# Fitting an antibody to a helical site on a transposase domain protein

A surface that mixes leucines with charged and polar side chains asks a binder to cover hydrophobic patches without stranding the polar groups beside them. This mostly helical site, on a transposase DDE domain-containing protein from Hymenobacteraceae, posed that problem to an antibody Fv. All structures and outcomes here came from computer prediction, and real binding may differ.

Target sequence: MDYSRAILSGTRSLLNQHFGTTDFKASTLDGLHLQTAVAVCHLLRNNLSKLLQILYRIDVDEQKVKKVMTCQTTAEVAENMAHLIIKRELQKVQTRFMYNRQN

Starting antibody: VH: EVQLLESGGGLVQPGGSLRLTCATSGFTSSNYVLSWVRQAPGKGLEWVSSYDNLFGDTYYADSVKGRFTISRDNSKSTLSLHMNSLRAEDSALYFCAKGVKAGGVGYYMDSWGQGTLVTVSS VL: DIQMTQSPSTLSASVGDRVTITCRASQSVINLLAWYQQKPGKAPKLLIYTASKLQSGVPSRFSGSGSGTEFTLTISSLQPDDFATYYCQHYFNYPYTFGQGTKVEIK

In silico complex, binder last:
């Protein structure tokens, strides 16, 4: 019927898995986006190589990643990168869930 | 502060073409989405097309794919909708709207123009 | 594509009434849903975003609730300015479809 909580829980689980943490705990997309932006901002400053590995694992569109990296400030980069990350993770959970529901 | 002003509507024959323009101002970020939404007389709202300015992505409703082309000219601060092969069912008031991205996906339309009327009749 | 179905299509009400409009999505849109108000001959105006967040400048008598597939717009005490047509729209994935509208008329 309505599986919004399962979709959000799955998205949160993928974020934790791909970032290698348990710190993603928000119960809303807005909260997950904020937490993701904070995590990206930290990695931009402290471990760009790890961020790029995470983006590869998530399967974020490489051309869009390059475009986001041209933003003027680290905050803008983090916000827009978080948008790409959340969109991709949600899409994977949504596709998996819709497929399982039909079967 | 955000301003959207549509123009270019008019009367056109079926199969004809028309170019709508939306003059935009008051934007504080390059990360925005611009949309065309139409409303046939006495009917509801129908999303037509969107342009994501950050990525240059374009999106179209199935009813207009292949016939309509959305484009943005940032140097002139205009959004355009080139409409070809017009049909009677394309008759509507066409609104330009600015989208705000939300929560890592999608956007909602927080600013709207007043619309420009397109009439397709024989 | 996600269909949005509003009910009722038309609603007659008096000033002071509590008005509830329902929007149902054919698939979950989580909370990525907006409500718009439109008066005849005017552009739509955003009222509610993210299912329940009130847009700046919108009177507090408007509220939104719901998640997943079922959403409501409530006007706690209808005012003369509130006679209009109301639309829901999801923004979960393309196409960003609207409900067919609910016209709120004076009784």
């Amino acid at each position: 019927m309505d599986y919004s909580r399962a979709i959000l829980s799955g998205t949160r689980s993928l974020l934790n898995q791909h970032f290698g943490t348990t710190d993603f705990k928000a119960s809303t997309l807005d909260g997950l986006h904020l937490q993701t932006a904070v995590a990206v901002c930290h990695l931009l400053r402290n471990n760009l190589s790890k961020l790029l590995q995470i983006l590869y694992r998530i399967d974020v569109d490489e051309q869009k990643v390059k475009k986001v990296m041209t933003c003027q400030t680290t905050a803008e980069v983090a916000e827009n990168m978080a948008h790409l990350i959340i969109k991709r993770e949600l899409q994977k959970v949504q596709t998996r869930f819709m497929y399982n529901r039909q079967n | 502060e955000v301003q959207l002003l549509e123009s270019g509507g008019g009367l056109v024959q079926p199969g004809g073409s028309l170019r709508l323009t939306c003059a935009t101002s008051g934007f504080t970020s390059s990360n925005y989405v611009l949309s065309w939404v139409r409303q046939a007389p006495g009917k509801g709202l129908e999303w037509v097309s969107s342009y994501d300015n950050l990525f240059g992505d374009t999106y179209y409703a199935d009813s207009v794919k292949g016939r309509f082309t959305i484009s943005r000219d940032n140097s002139k601060s205009t959004l355009s909708l080139h409409m070809n092969s017009l049909r009677a069912e394309d008759s509507a008031l066409y609104f330009c709207a600015k989208g705000v991205k939300a929560g890592g996906v999608g956007y909602y339309m927080d600013s709207w123009g007043q619309g420009t009327l397109v009439t397709v009749s024989s | 594509d996600i269909q949005m179905t509003q009910s009722p299509s038309t609603l007659s009400a008096s000033v002071g009434d509590r008005v509830t409009i329902t929007c149902r999505a054919s698939q979950s849109v989580i909370n990525l849903l907006a409500w718009y108000q439109q008066k005849p001959g005017k552009a739509p105006k955003l009222l509610i975003y993210t299912a329940s967040k009130l847009q700046s400048g919108v009177p507090s008598r408007f509220s939104g609730s719901g998640s997943g597939t079922e959403f409501t717009l409530t006007i706690s005490s209808l005012q003369p300015d509130d006679f209009a047509t109301y639309y829901c729209q999801h923004y979960f994935n393309y196409p960003y479809t609207f409900g067919q509208g609910t016209k709120v008329e004076i009784k």

Antibody residues carry H: or L: for the heavy or light chain and are numbered sequentially; target residues have no prefix. Each variant was built on and compared with the working design, the best up to that point.

## H:Tyr59Lys/H:Val105Asp

H:Tyr59 in CDR-H2 grazed Lys87, while H:Val105 in CDR-H3 packed against Ile86, Lys87 and Leu90. The variant ranked level with the working design and was set aside. H:Lys59 found no steady partner. H:Asp105 formed a salt bridge with Lys87 but gave up Ile86 and Leu90, and L:Ile30 lost Leu29, so the ion pair may only have offset lost packing.

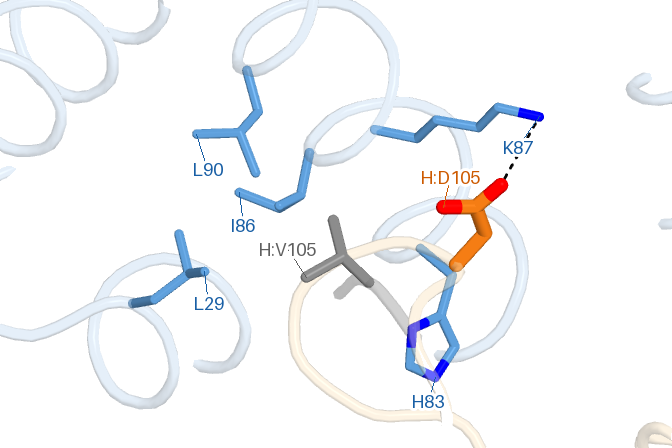
H:Val105Asp near Ile86, Lys87 and Leu90, with the old side chain gray, the new one orange and target residues blue. In every panel, a dashed line is a polar contact in that particular model; only those that persist from model to model count as bonds in the text.

## H:Tyr59Met/H:Gly104Val

Alongside another replacement of H:Tyr59, this variant altered H:Gly104, whose backbone hydrogen-bonded to His83. The calculation had no preference, and neither mutation was kept. H:Met59 made no lasting contact. H:Val104 preserved the bond and added packing on Leu29 and His33, so a side chain could fit here, though without evident benefit.

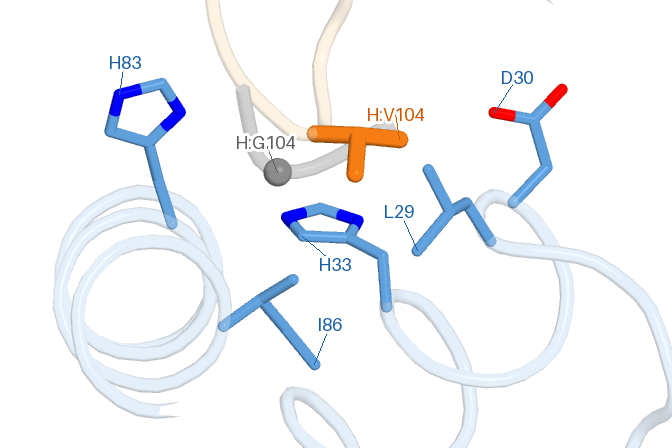
H:Gly104Val beside Leu29, His33 and His83.

## L:Tyr91Phe

L:Tyr91 in CDR-L3 had no steady target contact. Removing its hydroxyl left the ranking essentially unchanged, and the tyrosine stayed. The phenylalanine also made no contact. Elsewhere, H:Lys101 reached Glu79 and His83, and the H:Leu54 backbone bonded to Lys67, to no net advantage.

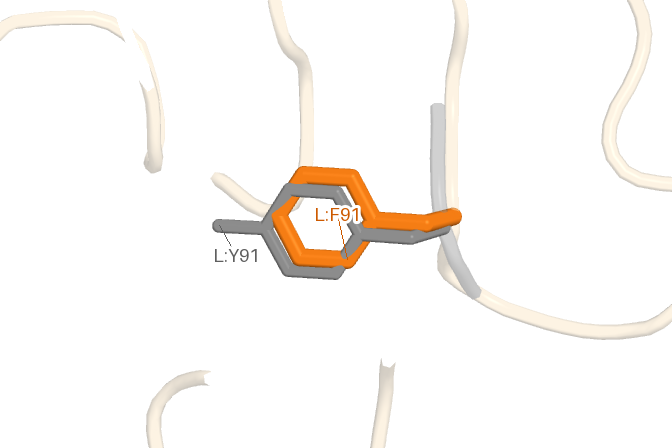
L:Tyr91Phe, with no target residue near enough to draw.

## L:Phe92Asp

The ring of L:Phe92 rested on Leu90 and Gln94. Aspartate underperformed in silico. It hydrogen-bonded to Gln94 but lost the packing, suggesting that a small, charged side chain was a poor substitute for hydrophobic cover beside Leu90.

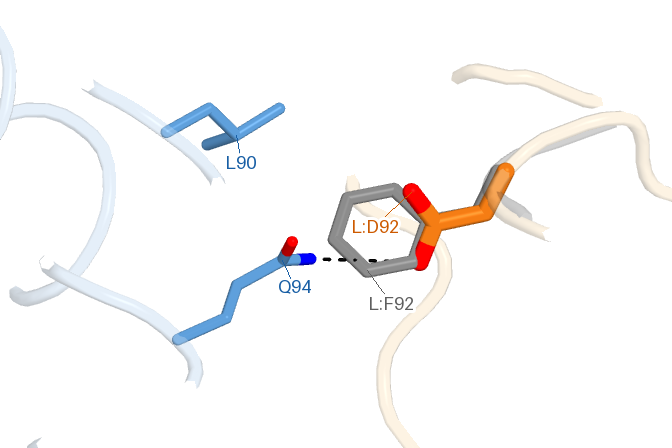
L:Phe92Asp with Leu90 and Gln94.

## H:Tyr108Gly/L:Phe92Leu

Here the same ring became leucine, and H:Tyr108, a CDR-H3 residue with no stable target contact, became glycine. The result was a predicted loss. L:Leu92 held Gln94 but not Leu90, and H:Gly108 stayed out of contact. Reduced packing or a looser CDR-H3 could have been responsible.

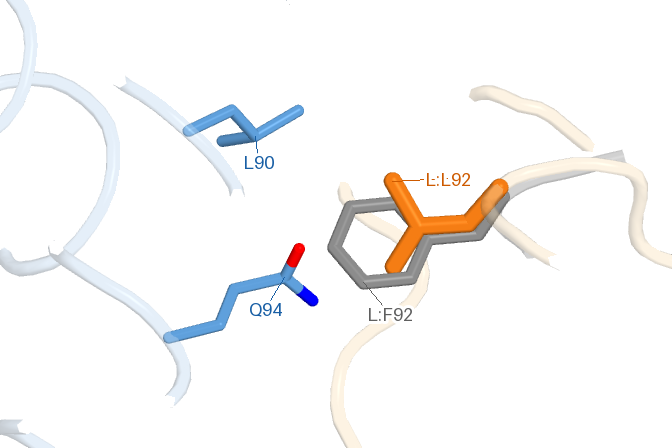
L:Phe92Leu next to Leu90 and Gln94.

## L:Asn93Arg

L:Asn93 only brushed Gln94. Arginine ranked about the same and was not adopted. It too merely skimmed Gln94, so its length and charge apparently found no use.

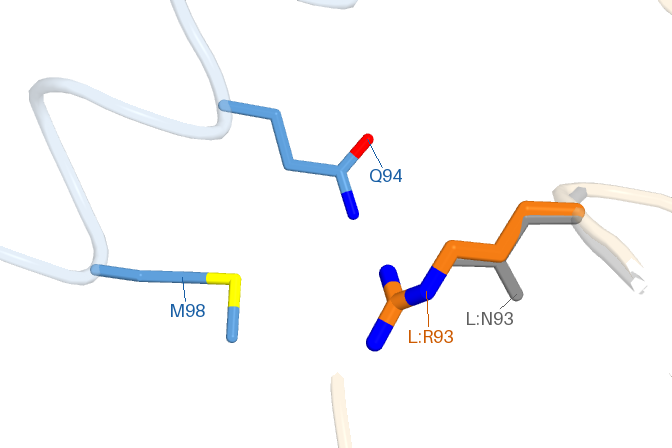
L:Asn93Arg near Gln94 and Met98.

## H:Leu54Thr/H:Gly104Ala/L:Ile30Leu/L:Thr50Tyr

Besides H:Gly104, this variant changed H:Leu54, which lay against Asn80; L:Ile30 in CDR-L1, which covered Leu8 and Leu29; and L:Thr50 in CDR-L2, at the edge of Asp30. It was strongly disfavored by the calculation.

H:Thr54 traded Asn80 for a backbone bond to Lys67, H:Ala104 added packing on Leu29, His33 and Ile86, L:Leu30 extended to Ser4 and Ile7, and L:Tyr50 hydrogen-bonded to Asp30. However, the H:Asn31 bond to Asn80 and the L:Lys53 salt bridge to Asp30 disappeared. Those losses may have outweighed the additions, though no single mutation could be blamed.

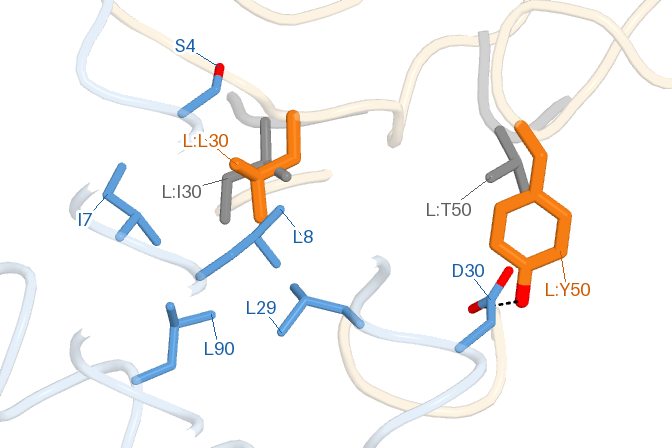
L:Ile30Leu/L:Thr50Tyr among Ser4, Ile7, Leu8, Leu29 and Asp30.

## H:Leu54Ile/H:Gly104Lys

The residues contacting Asn80 and His83 were again replaced together, and the variant ranked worse. H:Lys104 kept the backbone bond, packed on His33 and paired with Glu79. H:Ile54 left Asn80 and scarcely reached Lys67. The new salt bridge perhaps failed to repay that lost packing and the cost of desolvating a lysine.

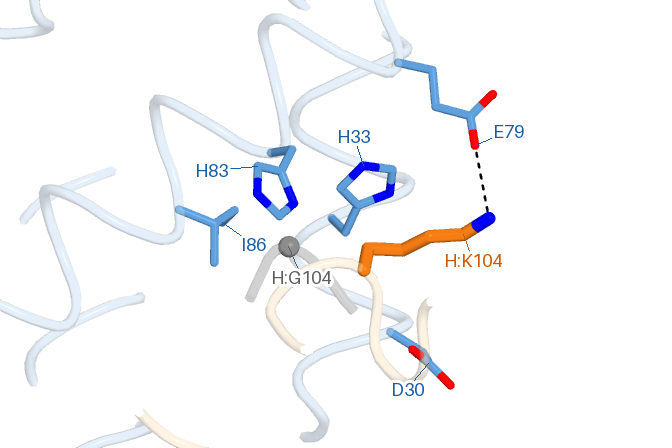
H:Gly104Lys with His33, Glu79 and His83.

## H:Gly104Ser/L:Ser28Tyr/L:Lys53Ser/L:Phe92Gly

These positions supplied, respectively, the His83 bond, a hydrogen bond to Ser4, the Asp30 salt bridge and packing on Leu90 and Gln94. A large predicted loss followed. The antibody could not be placed reliably, so new contacts were unknown. Disturbing several anchors at once was a plausible cause.

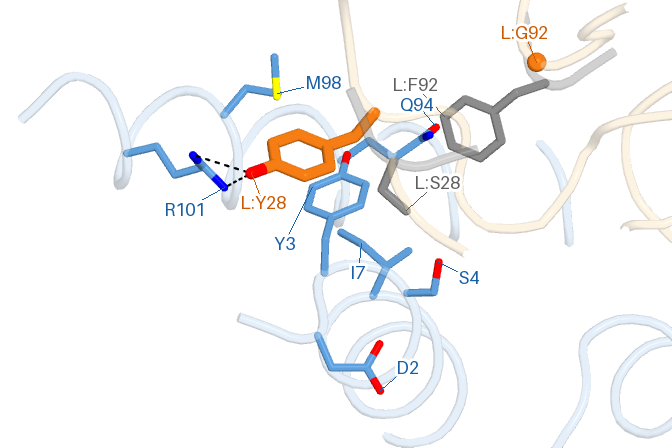
L:Ser28Tyr/L:Phe92Gly, shown with Ser4, Ile7 and Gln94.

## H:Leu54Glu/H:Gly104Tyr/L:Ile30Phe/L:Lys53Arg

The original residues engaged Asn80, His83, the Leu8 and Leu29 patch, and Asp30. This combination ranked far worse, and its binding geometry was uncertain. Two added rings might have crowded the interface, but there were no dependable contacts to check that against.

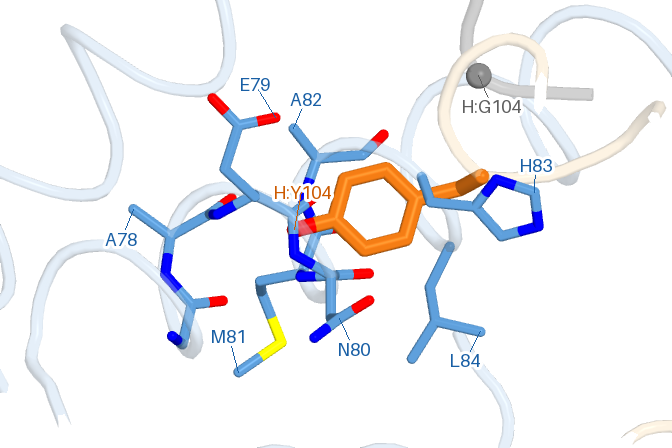
H:Gly104Tyr near Glu79, Asn80 and His83, with the variant superimposed on the earlier design's pose.

## H:Gly103Leu/H:Gly104Tyr

H:Gly103 lightly touched Asp30 and His33, next to the H:Gly104 bond with His83. Enlarging both was disfavored. The H:Leu103 backbone bonded to His33, and H:Tyr104 kept His83 while packing on Leu29, Asp30 and His33. L:Leu32 lost Leu29, so the tyrosine may have displaced an existing contact.

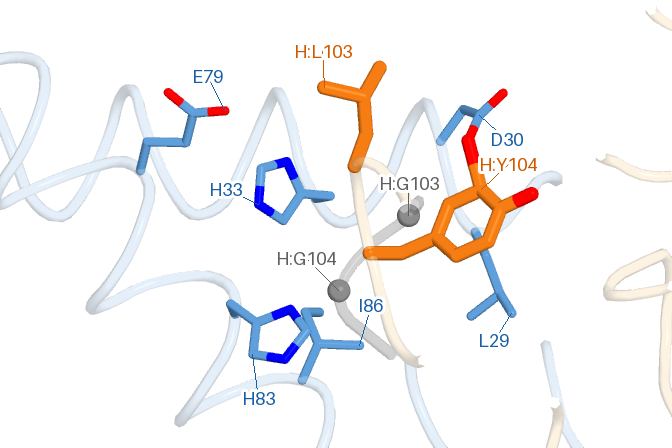
H:Gly103Leu/H:Gly104Tyr beside Leu29, Asp30, His33 and His83.

## L:Ser28Thr

L:Ser28 in CDR-L1 hydrogen-bonded to Ser4. Threonine outperformed it in silico and entered the working design. The bond persisted with no new contacts to explain the gain; the branched side chain may have steadied the loop or its hydroxyl.

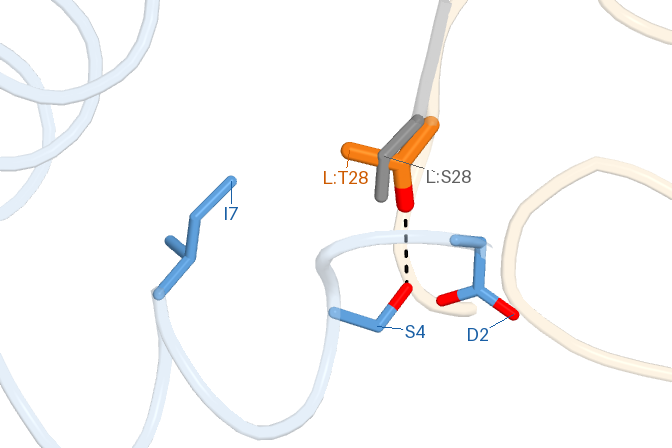
L:Ser28Thr near Asp2, Ser4 and Ile7.

## H:Leu54Ala/L:Asn93Asp

H:Leu54 still packed on Asn80, and L:Asn93 still grazed Gln94. Changing both gave a predicted loss. H:Ala54 hardly reached Lys67 or Asn80, L:Asp93 lost touch with the target, and H:Phe55 shifted from Lys67 toward His83. As with threonine and isoleucine, weaker packing on Asn80 accompanied the decline, although position 54 was never changed alone.

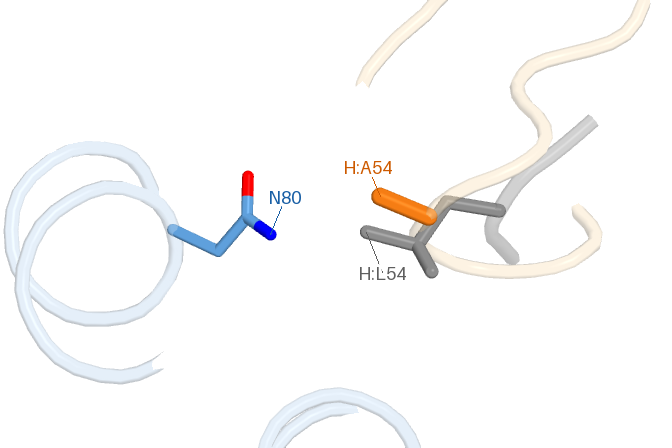
H:Leu54Ala beside Asn80.

## H:Met109Phe/L:Ile30Leu/L:Tyr91Phe/L:Phe92Leu

H:Met109 and L:Tyr91 lacked steady target contacts, L:Ile30 covered Leu8 and Leu29, and L:Phe92 lay on Leu90 and Gln94. The calculation favored this variant, and all four mutations were carried forward.

L:Leu30 packed on Ser4, Ile7 and Leu8, while L:Leu92 only skimmed its partners and neither new phenylalanine engaged the target. H:Lys101 gained His83, the H:Gly103 backbone bonded to Asp30, and framework L:Thr69 met Asp2, though L:Leu32 lost Leu29. Both leucines had appeared in losing variants and L:Tyr91Phe alone was neutral, so the benefit probably depended on context, perhaps on repacking within the antibody.

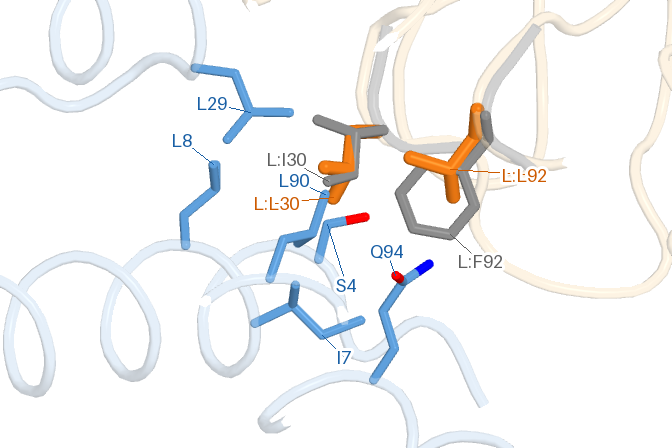
L:Ile30Leu/L:Phe92Leu with Ser4, Ile7, Leu8, Leu90 and Gln94.

## H:Lys101Leu/H:Gly103Leu

In CDR-H3, H:Lys101 now packed on His83 and the H:Gly103 backbone bonded to Asp30. The double mutation ranked better and became the working design. H:Leu101 retained His83, and H:Leu103 packed on Leu29 and Asp30. H:Val105 exchanged packing on Ile86 and Lys87 for a backbone bond to Lys87, while H:Asn31 settled against Asn80 and L:Leu30 reached Leu90. Extra nonpolar cover probably helped, and unlike the earlier H:Gly103Leu variant, this one kept glycine at 104.

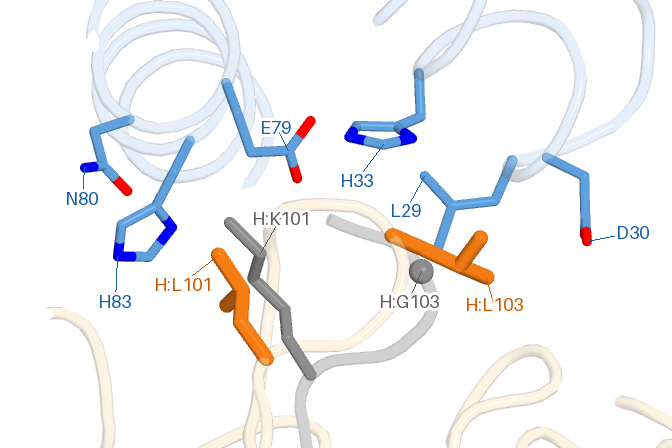
H:Lys101Leu/H:Gly103Leu near Leu29, Asp30 and His83.

## H:Leu101Lys/H:Leu103Gly/L:Thr28Ser/L:Leu30Ile

Four positions reverted to their starting residues. H:Leu101 had contacted His83, H:Leu103 Leu29 and Asp30, L:Thr28 Ser4, and L:Leu30 Ser4, Leu8 and Leu90. The variant underperformed by a wide margin in silico.

H:Lys101 formed a salt bridge with Glu79, H:Gly103 regained its Asp30 bond, L:Ser28 held Ser4, and L:Ile30 returned to Leu8 and Leu29. Meanwhile H:Asn31 lost packing on Asn80, H:Val105 left Leu29, and L:Asn31 lost a bond to Asp30. The result supported the four replaced residues as a group, without separating their contributions.

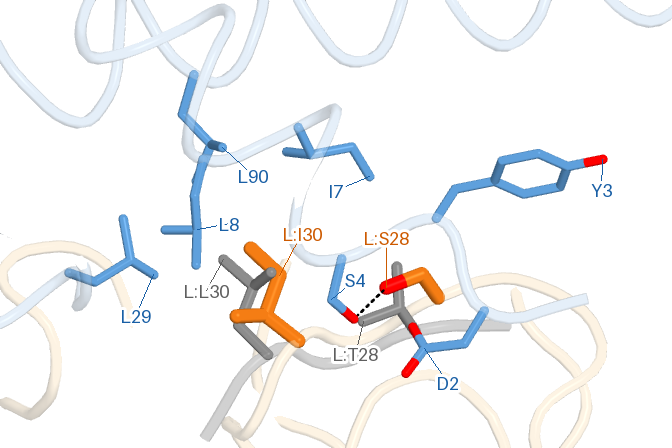
L:Thr28Ser/L:Leu30Ile among Ser4, Leu8, Leu29 and Leu90.

## The final design

The best design carried H:Lys101Leu/H:Gly103Leu/H:Met109Phe and L:Ser28Thr/L:Ile30Leu/L:Tyr91Phe/L:Phe92Leu. It ranked far better than the start, with a confidently predicted interface.

Final antibody: VH: EVQLLESGGGLVQPGGSLRLTCATSGFTSSNYVLSWVRQAPGKGLEWVSSYDNLFGDTYYADSVKGRFTISRDNSKSTLSLHMNSLRAEDSALYFCAKGVLALGVGYYFDSWGQGTLVTVSS VL: DIQMTQSPSTLSASVGDRVTITCRASQTVLNLLAWYQQKPGKAPKLLIYTASKLQSGVPSRFSGSGSGTEFTLTISSLQPDDFATYYCQHFLNYPYTFGQGTKVEIK

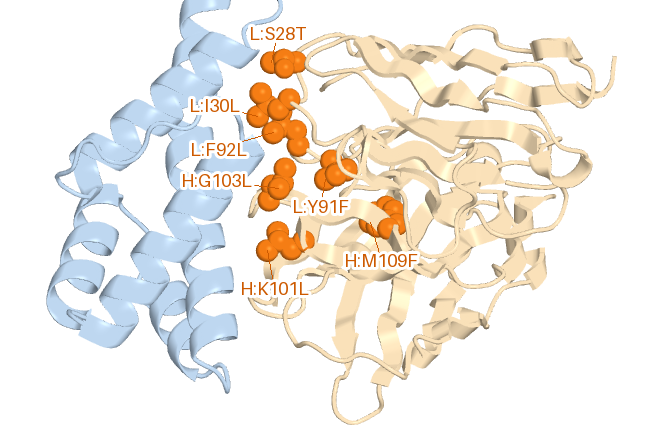
The final complex, with the target pale blue, the antibody pale orange and side chains that differ from the start as orange spheres.

## What the target wants

The predictions favored aliphatic cover for Leu8, Leu29, His83 and Leu90, supplied by L:Leu30, L:Leu32, H:Leu101, H:Leu103 and H:Val105. H:Leu54 lay on Lys67 and Asn80, and the untested H:Phe55 spanned Lys64, Lys67, Val68 and Leu84. Threonine was preferred to serine at L:28, opposite Ser4, and L:92 did best as phenylalanine or, in the right company, leucine.

The favored design also kept its polar anchors: H:Asp57 with Lys64, L:Lys53 and L:Asn31 with Asp30, H:Asn31 with Asn80, and the H:Gly104 backbone with His83. No variant that enlarged H:Gly104 came out ahead, although valine was tolerated. The calculations argued against aspartate at L:92, giving up packing on Asn80, and replacing several anchors together. New salt bridges to Glu79 or Lys87 never accompanied a predicted gain.